The target is a bacterial peptidyl-prolyl cis-trans isomerase.

Target sequence: MKIDTEKVSYILGQSIGGDFRRQSFEINVKTFVDSFTDAYAGKETKMRPSEMQQIMMAFQNAMQEKKQMQQNRAAETNLKTGKEFLEENQKKTGIHVTKTGLQYRIIKEGNGKKPKSADTVVTHYEGKTIDGRIFDSSIRRGAPARFPVNGVIQGWQEALQLMGEGSKWELFVPSDLAYGQTGSGGTIEPHSTLIFEVELITIE

Starting minibinder sequence: MEEILKKLRSMSDEELLRFVREMMGYFMLLGIGFLSDEFEEELEEAIETGNIFRRERLIEEFAEEFYEALKELEKR

Predicted complex (target, then binder):
């Protein structure tokens, strides 16, 4: 098998450049290419390893601080907008509010059987932020998902035990019943109020 | 874990994407941190472009995160 080094080099460049762009790294491309060229040719570095380590540590710290500041600003906004959303939503016809602050609307009634904390359930669901961004959907994957009731976020634990088998509810989940101050891996910002459409297909 | 990698490497592209998506949703609802929100898009791009090196790197990243997520689940 003959290796096309030109195409391999192109693919590698695309991978590295794409990673930098996705991470929002501010890079001087010419300096990067010159340094890469020197290293590939076996030339000695122009910078001491201890200096390289120091600069990269400072860079990583700056990127972390920027990310933290962005998350803090999002958290403040989300707390306010989430509270306002839930205050308005609870006034709508058909909205039920529980003691924990969970809100829900029944889309389709089920039978009388309800999950218990130790049960496993099979559901279809779609989750979104209050501004409409869908962050997860079992429907898009083409298959329902199985969850232990006592292992999911608190809003789901509460809701599932109120839902009849075969029912479909819309859940409006305050952030303290979802992912709270921490959020979830950048997908869910801190203090996000979330909306789920949950169909309880089967109690196992 | 070697068995996780073996299983992932045996999957078709369609099976791999479906499994990745399922596990990301599963662990998110369990409150366990798992993969960046960009991972799914990166994997789709690698598959669409036929970039077998990027696909393999993403499989290794998935396997490491998945192994750690399973360990966290066992503590519960």
């Amino acid at each position: 098998m003959k290796i096309d080094t030109e195409k391999v080099s192109y693919i590698l460049g695309q991978s590295i450049g794409g990673d930098f762009r996705r991470q929002s790294f501010e890079i001087n491309v010419k300096t990067f290419v010159d340094s890469f060229t020197d290293a590939y040719a076996g030339k000695e570095t122009k910078m001491r390893p201890s200096e390289m380590q120091q600069i990269m540590m400072a860079f990583q710290n700056a990127m972390q601080e920027k990310k933290q500041m962005q998350q803090n600003r999002a958290a403040e906004t989300n707390l306010k907008t989430g509270k306002e959303f839930l205050e308005e939503n609870q006034k709508k016809t058909g909205i039920h509010v529980t003691k924990t602050g969970l809100q829900y609307r029944i889309i389709k009634e089920g039978n009388g059987k309800k999950p218990k904390s130790a049960d496993t359930v099979v559901t279809h669901y779609e989750g979104k932020t209050i501004d409409g961004r869908i962050f997860d959907s079992s429907i898009r994957r083409g298959a329902p998902a199985r969850f232990p009731v006592n292992g999911v976020i608190q809003g789901w634990q509460e809701a599932l035990q109120l839902m009849g088998e075969g029912s479909k509810w819309e859940l409006f989940v305050p952030s303290d019943l979802a992912y709270g101050q921490t959020g979830s891996g950048g997908t869910i910002e801190p203090h996000s109020t979330l909306i789920f459409e949950v169909e309880l297909i089967t109690i196992e | 874990m070697e068995e996780i990698l073996k299983k992932l490497r045996s999957m078709s592209d369609e099976e791999l994407l479906r499994f990745v998506r399922e596990m990301m949703g599963y662990f998110m609802l369990l409150g366990i941190g798992f993969l960046s929100d960009e991972f799914e898009e990166e994997l789709e791009e690698a598959i669409e472009t036929g970039n077998i090196f990027r696909r393999e790197r993403l499989i290794e990243e998935f396997a490491e995160e998945f192994y750690e997520a399973l360990k966290e689940l066992e503590k519960r």

All structures and changes in binding described here are computed predictions, not measurements.

## Trial 1: M24K

Met24, in the binder's second helix, has no steady contact with the target. With lysine in its place, predicted affinity increases, and the variant becomes the incumbent.

Lys24 only grazes the target's Thr187. However, binder Asp37 gains hydrogen bonds to that threonine, including its backbone, and binder Arg54 settles against target Ser15. The benefit may be indirect, with a polar side chain helping the binder sit better beside the Thr187 loop.

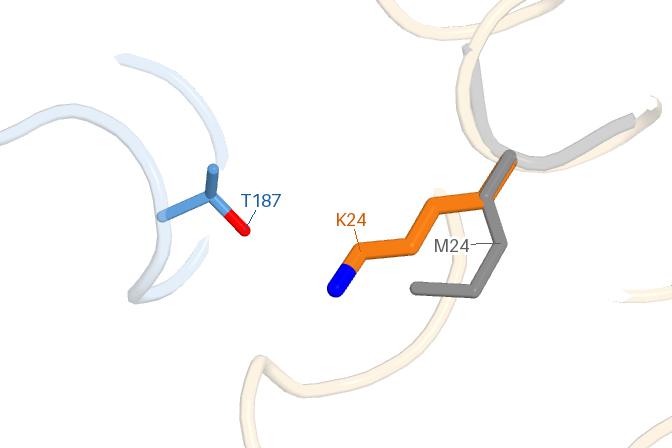
M24K beside target Thr187, with the old side chain in gray, the new one in orange and target residues in blue. In every panel, a dashed line is a polar contact in that particular model; a bond that most other predictions lack is treated as absent in the text.

## Trial 2: M28H

Binder Met28, also in helix 2, lies against the target's Phe135, Tyr179 and Thr187 and makes a backbone hydrogen bond with Tyr179. The predicted effect of histidine is strongly negative, so the incumbent stays.

The variant cannot be placed on the target with confidence. A rigid, polar ring is probably a poor replacement for a flexible hydrophobic chain in this partly aromatic pocket.

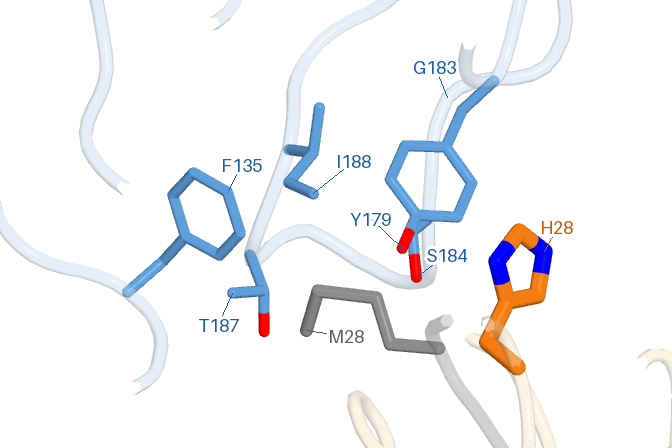
M28H among target Phe135, Tyr179, Thr187 and neighboring residues.

## Trial 3: R21P+L29I+R76K

In helix 2 of the binder, Arg21 rests against target Arg141, while Leu29 sits among target Tyr125, Phe147, Ile153, Trp156 and Phe196, its backbone hydrogen-bonded to that of Ile153. The binder's C-terminal Arg76 hydrogen-bonds to the backbone of target Gly151. Predicted affinity is essentially unchanged, and none of the substitutions is kept.

Pro21 still meets Arg141 and adds a backbone hydrogen bond with it. Ile29 keeps the aromatic neighbors and the backbone bond, shifting its packing from Ile153 to target Val152. Lys76 merely brushes Gly151. All three appear tolerable, although opposing effects could be canceling out.

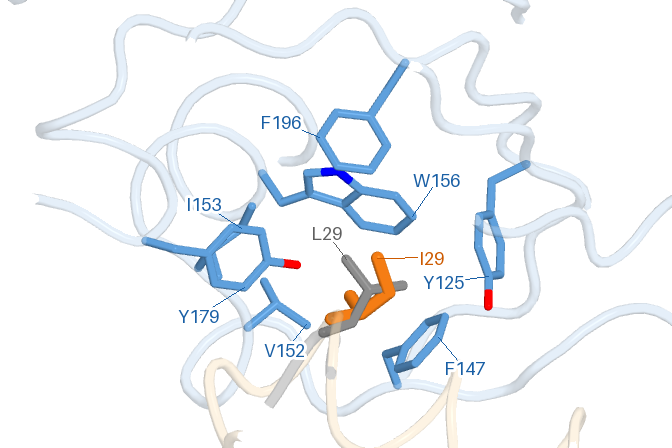
L29I with target Tyr125, Phe147, Val152, Ile153, Trp156, Tyr179 and Phe196.

## Trial 4: R76Q

This substitution changes only the binder's terminal arginine, which hydrogen-bonds to the backbone of target Gly151. Predicted affinity decreases, and Arg76 is retained.

Gln76 has no lasting contact with the target. Elsewhere, binder Met28 moves from target Thr187 toward Asp136 and Ser184, and binder Asp37 loses a hydrogen bond to Thr187. Since lysine was tolerated in trial 3 with little contact, length or positive charge may matter more here than the bond to Gly151.

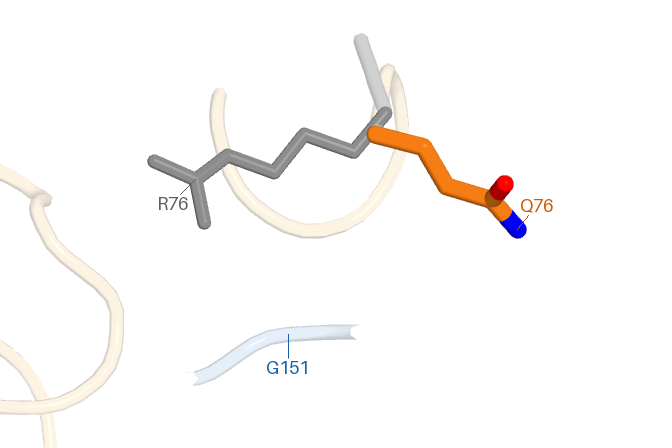
R76Q near target Gly151.

## Trial 5: L30P+E38I+R54D

Binder Leu30 covers target Pro148, Gly151 and Val152, and binder Glu38, in helix 3, leans on target Arg22. Arg54, in the binder's helix 4, touches target Ser15 and forms a salt bridge with Asp19, while lying close to the like charge of Arg22. Together the substitutions sharply decrease predicted affinity and are dropped.

No reliable binding arrangement emerges, and the blame cannot be assigned. Proline could distort helix 2, isoleucine removes a negative charge beside Arg22, and aspartate would face Asp19 with a repelling charge.

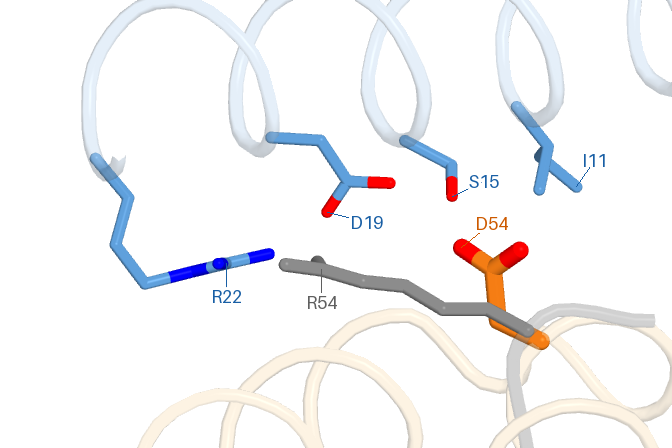
R54D, with the variant overlaid on the incumbent's pose, near target Ile11, Ser15, Asp19 and Arg22.

## Trial 6: R21P+Y26W+L29F

All three positions belong to the binder's helix 2. Arg21 contacts target Arg141, Tyr26 lies against target Phe147, and Leu29 fills the pocket lined by Tyr125, Phe147, Ile153, Trp156 and Phe196. The predicted effect is large and negative, leaving the incumbent in place.

The modelled complex is too uncertain to read contacts from. R21P was tolerated in trial 3, so suspicion falls on the two enlarged side chains, either of which might crowd the region around Phe147.

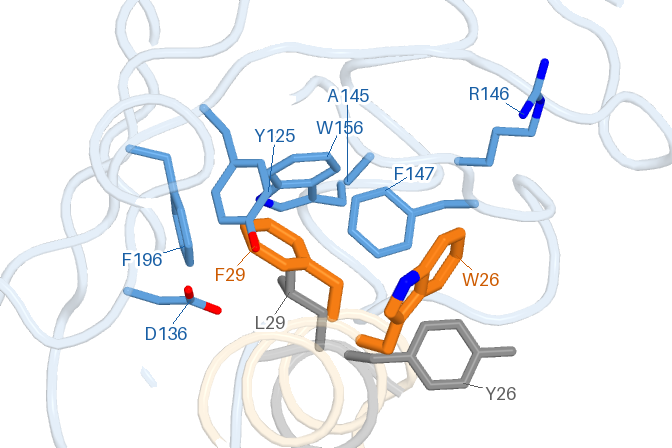
L29F and Y26W with target Tyr125, Phe147, Trp156, Phe196 and nearby residues.

## Trial 7: E42D

Glu42, in the binder's helix 3, lies against target Arg22 and forms a salt bridge with it, but is also near the negatively charged target Asp19. Shortening it to aspartate has a neutral predicted effect, and glutamate stays.

Asp42 preserves both the salt bridge and the unfavorable proximity to Asp19. With the same charge relationships intact, side-chain length seems to matter little.

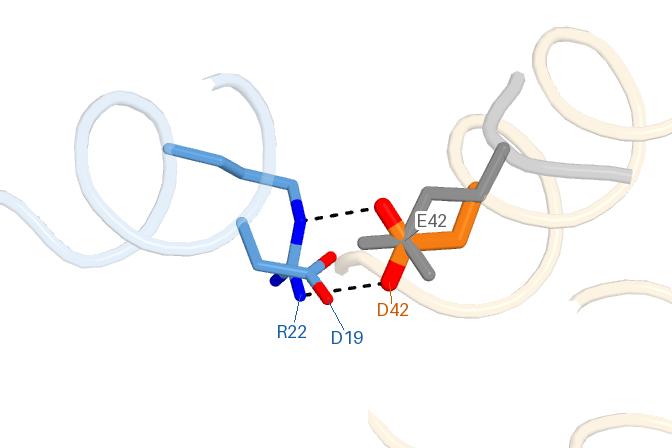
E42D beside target Asp19 and Arg22.

## Trial 8: R54K

Binder Arg54 touches target Ser15 and pairs with Asp19, close to the positively charged target Arg22. Lysine increases predicted affinity, giving a new incumbent that carries M24K+R54K.

Lys54 keeps the salt bridge and now hydrogen-bonds to Ser15. Arg22 is still nearby, but the compact amino group may fit this spot better than arginine's broad guanidinium. Binder Glu41 and Glu42 also gain packing against Arg22 and Asp19, respectively. The hydrogen bond from binder Arg76 to target Gly151 disappears, suggesting that it is not essential.

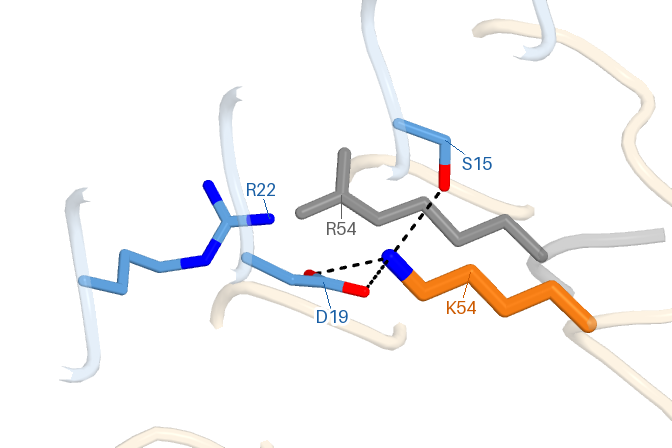
R54K with target Ser15, Asp19 and Arg22.

## Trial 9: L30F

Binder Leu30 lies across target Pro148, Gly151 and Val152. Predicted affinity decreases steeply with phenylalanine, and the substitution is discarded.

The prediction no longer settles on a trustworthy complex. Phenylalanine is hydrophobic too, so shape is the likelier problem: a broad, rigid ring may not fit against a patch so close to the target's backbone.

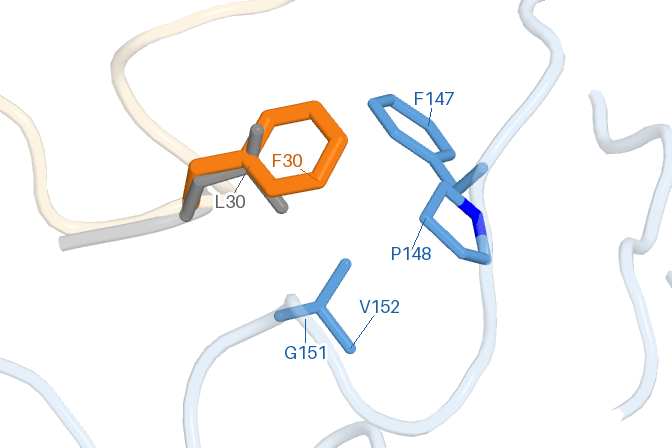
L30F beside target Phe147, Pro148, Gly151 and Val152.

## Trial 10: L29Y

Binder Leu29 is enclosed by target Tyr125, Phe147, Ile153, Trp156 and Phe196, with a backbone hydrogen bond to Ile153. Tyrosine has a strongly negative predicted effect, so leucine remains.

This variant also lacks a dependable placement. The pocket probably has too little room for the ring, and burying a hydroxyl could add to the cost. That reading agrees with trial 6, which included phenylalanine here. An aromatic lining does not necessarily call for an aromatic partner.

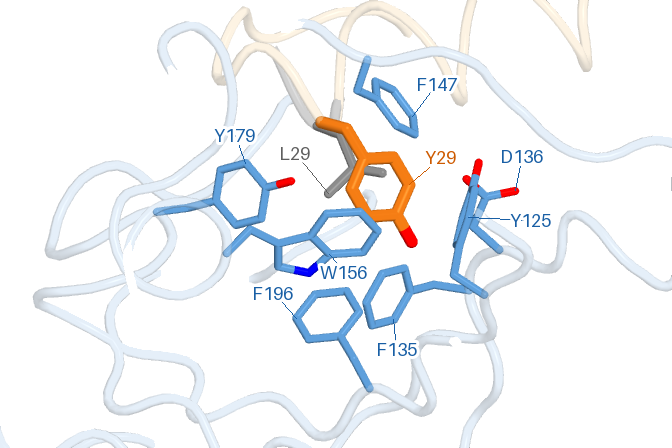
L29Y among target Tyr125, Phe147, Trp156, Phe196 and other pocket residues.

## Trial 11: L30T

Threonine replaces the binder leucine that covers target Pro148, Gly151 and Val152. The result is a decrease in predicted affinity, and the incumbent is unchanged.

Thr30 loses Pro148 and only skims Gly151 and Val152. It is probably too short and polar to cover the patch. Taken with trial 9, this suggests that the site needs hydrophobic reach without the bulk of a ring.

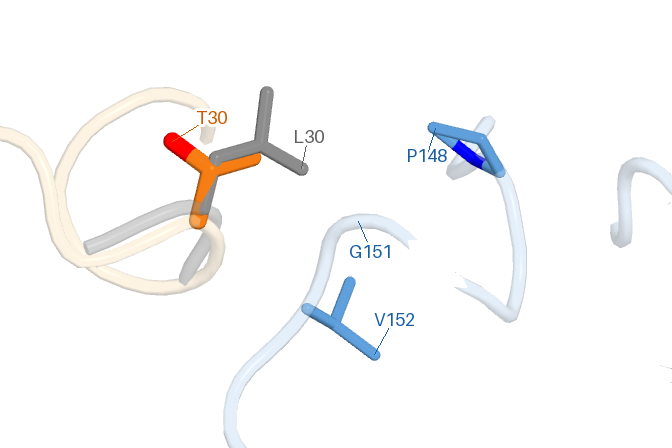
L30T with target Pro148, Gly151 and Val152.

## Trial 12: N51I

Asn51, in a binder loop, makes only glancing contact with target Leu12 and Ser15. Isoleucine leaves predicted affinity about where it was and is not carried forward.

Ile51 nestles against target Ile11 and Leu12, a reasonable hydrophobic match. Meanwhile binder Glu45 gains a salt bridge with target Arg22, and binder Glu42 loses its packing against Asp19. The contacts do not explain why the added packing brings no benefit.

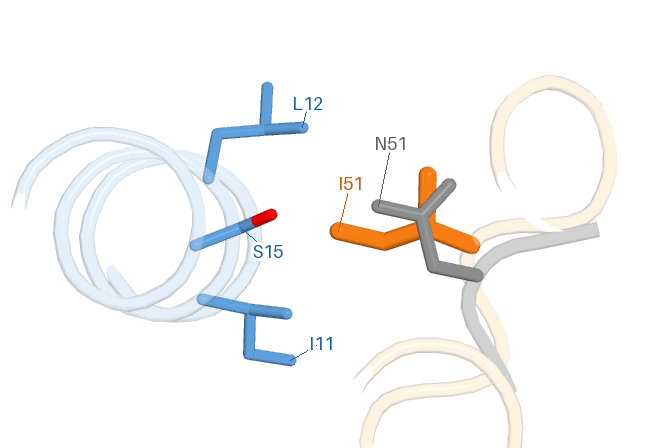
N51I near target Ile11, Leu12 and Ser15.

## Trial 13: E38N

In the incumbent, Glu38 of the binder's helix 3 just reaches target Arg22. The predicted effect of asparagine is negligible, and Glu38 stays.

Asn38 lightly touches target Arg22 and Gln23. Neither version engages the target firmly, which may be why the negative charge is dispensable.

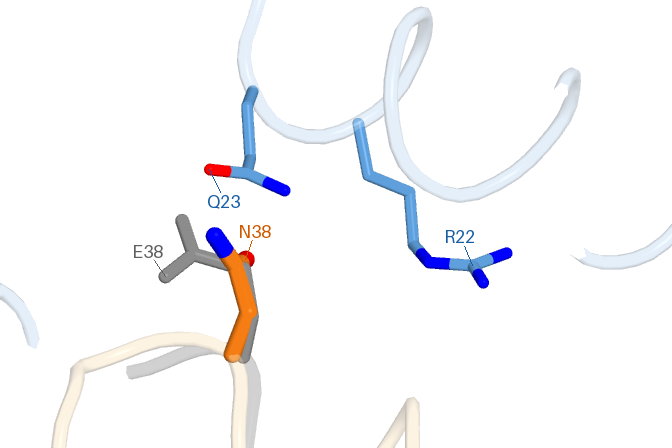
E38N beside target Arg22 and Gln23.

## Trial 14: L29I

This substitution from trial 3 now appears alone, changing the binder leucine held among target Tyr125, Phe147, Ile153, Trp156 and Phe196. Predicted affinity holds steady, and the incumbent keeps Leu29.

Ile29 again trades packing against Ile153 for target Val152, while retaining the aromatic contacts and the backbone hydrogen bond. Binder Arg76 regains its bond to target Gly151. The pocket apparently accepts either branching pattern at this size.

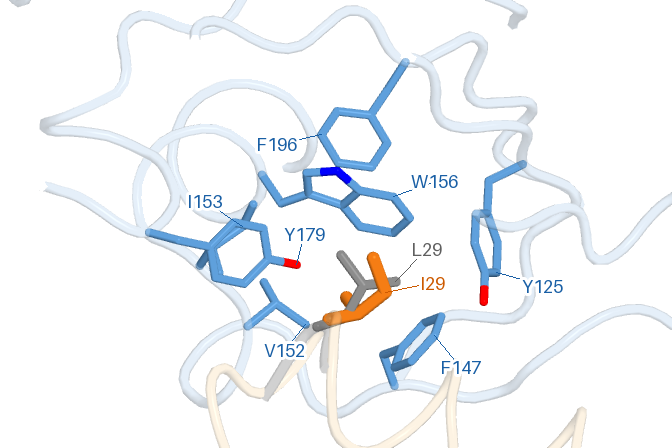
L29I in the pocket formed by target Tyr125, Phe147, Val152, Ile153, Trp156, Tyr179 and Phe196.

## Trial 15: M28L+L30M+L35I

Binder Met28 contacts target Phe135, Tyr179, Thr187 and Ile188, with a backbone hydrogen bond to Tyr179. Binder Leu30 covers target Pro148, Gly151 and Val152, whereas Leu35, in a binder loop, has no steady partner. The combined predicted effect is positive, and all three substitutions enter the incumbent.

Leu28 keeps the backbone bond and most of the packing, exchanging Ile188 for target Asp136. Met30 covers the same patch as leucine did, and Ile35 grazes Thr187. Binder Asp37 gains a salt bridge with target Arg133 and closer contact with Thr187, and binder Arg76 bonds to Gly151 again. In exchange, binder Leu29 loses packing against target Ile153 and Phe196. The changes may reseat the binder favorably, but no single substitution can be credited.

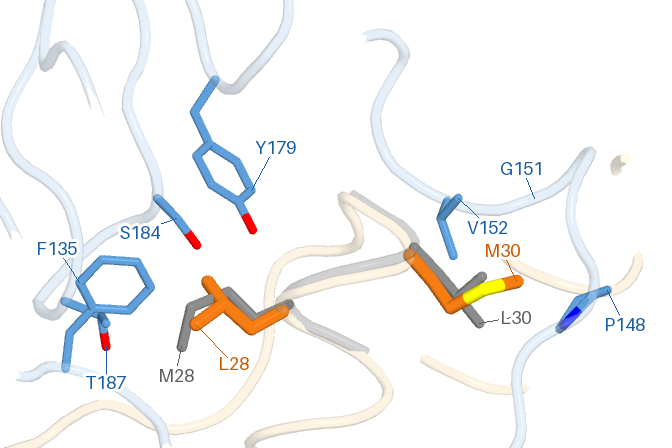
M28L and L30M with target Phe135, Pro148, Gly151, Val152, Tyr179, Ser184 and Thr187.

## Trial 16: M30H+D37Y+R76Y

Binder Met30 covers target Pro148, Gly151 and Val152. Binder Asp37, in helix 3, forms a salt bridge with target Arg133 and a hydrogen bond with Thr187, and binder Arg76 bonds to the backbone of Gly151. Predicted affinity decreases greatly, so the incumbent stands.

No convincing bound structure is obtained. His30 puts a ring where phenylalanine fared badly, Tyr37 cannot form the salt bridge, and Tyr76 removes the terminal side chain's positive charge. Any of these could contribute.

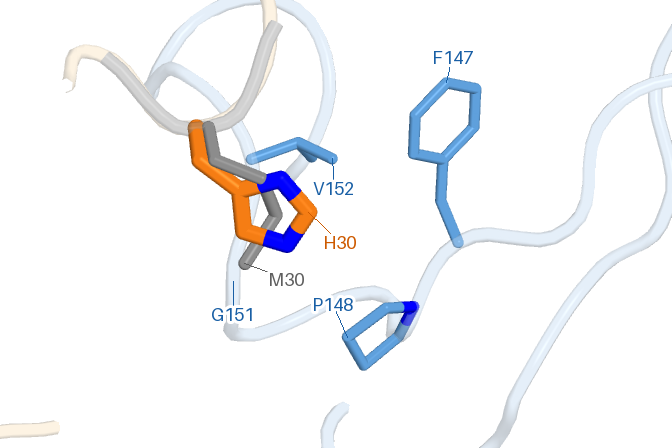
M30H beside target Phe147, Pro148, Gly151 and Val152.

## The resulting design

The best design is the one from trial 15, carrying M24K+M28L+L30M+L35I+R54K. Its predicted affinity is far higher than that of the starting design, and its interface is modelled with confidence.

Final sequence: MEEILKKLRSMSDEELLRFVREMKGYFLLMGIGFISDEFEEELEEAIETGNIFKRERLIEEFAEEFYEALKELEKR

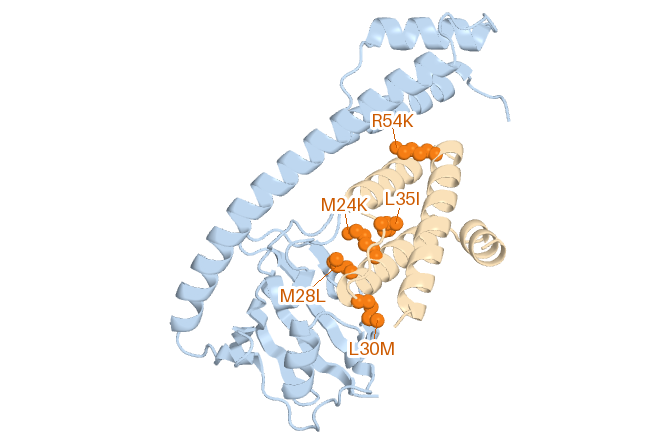
The final complex, with the target in pale blue, the binder in pale orange and side chains that differ from the start as orange spheres.

## What the target wants

The predictions favor a core of medium-sized, nonaromatic hydrophobic side chains at binder positions 28 to 30. Leucine or methionine suits position 28, against target Phe135 and Tyr179. Leucine or isoleucine suits position 29, among target Tyr125, Phe147 and Trp156. Methionine or leucine suits position 30, over target Pro148, Gly151 and Val152. Backbone hydrogen bonds to target Tyr179 and Ile153 accompany this core, and binder Tyr26 flanks it at Phe147.

Around the core, the predictions favor lysine at binder position 54, facing target Ser15 and Asp19, lysine over methionine at 24, and arginine or perhaps lysine at 76. Binder Asp37 links target Arg133 and Thr187, though it is never varied alone. Positions 21, 38, 42 and 51 tolerate some change without predicted gain.

The clearest thing to avoid is a ring at positions 28 to 30, since every variant containing one shows a large predicted loss. Threonine at 30 and glutamine at 76 are also disfavored, and a negative charge at 54 is suspect.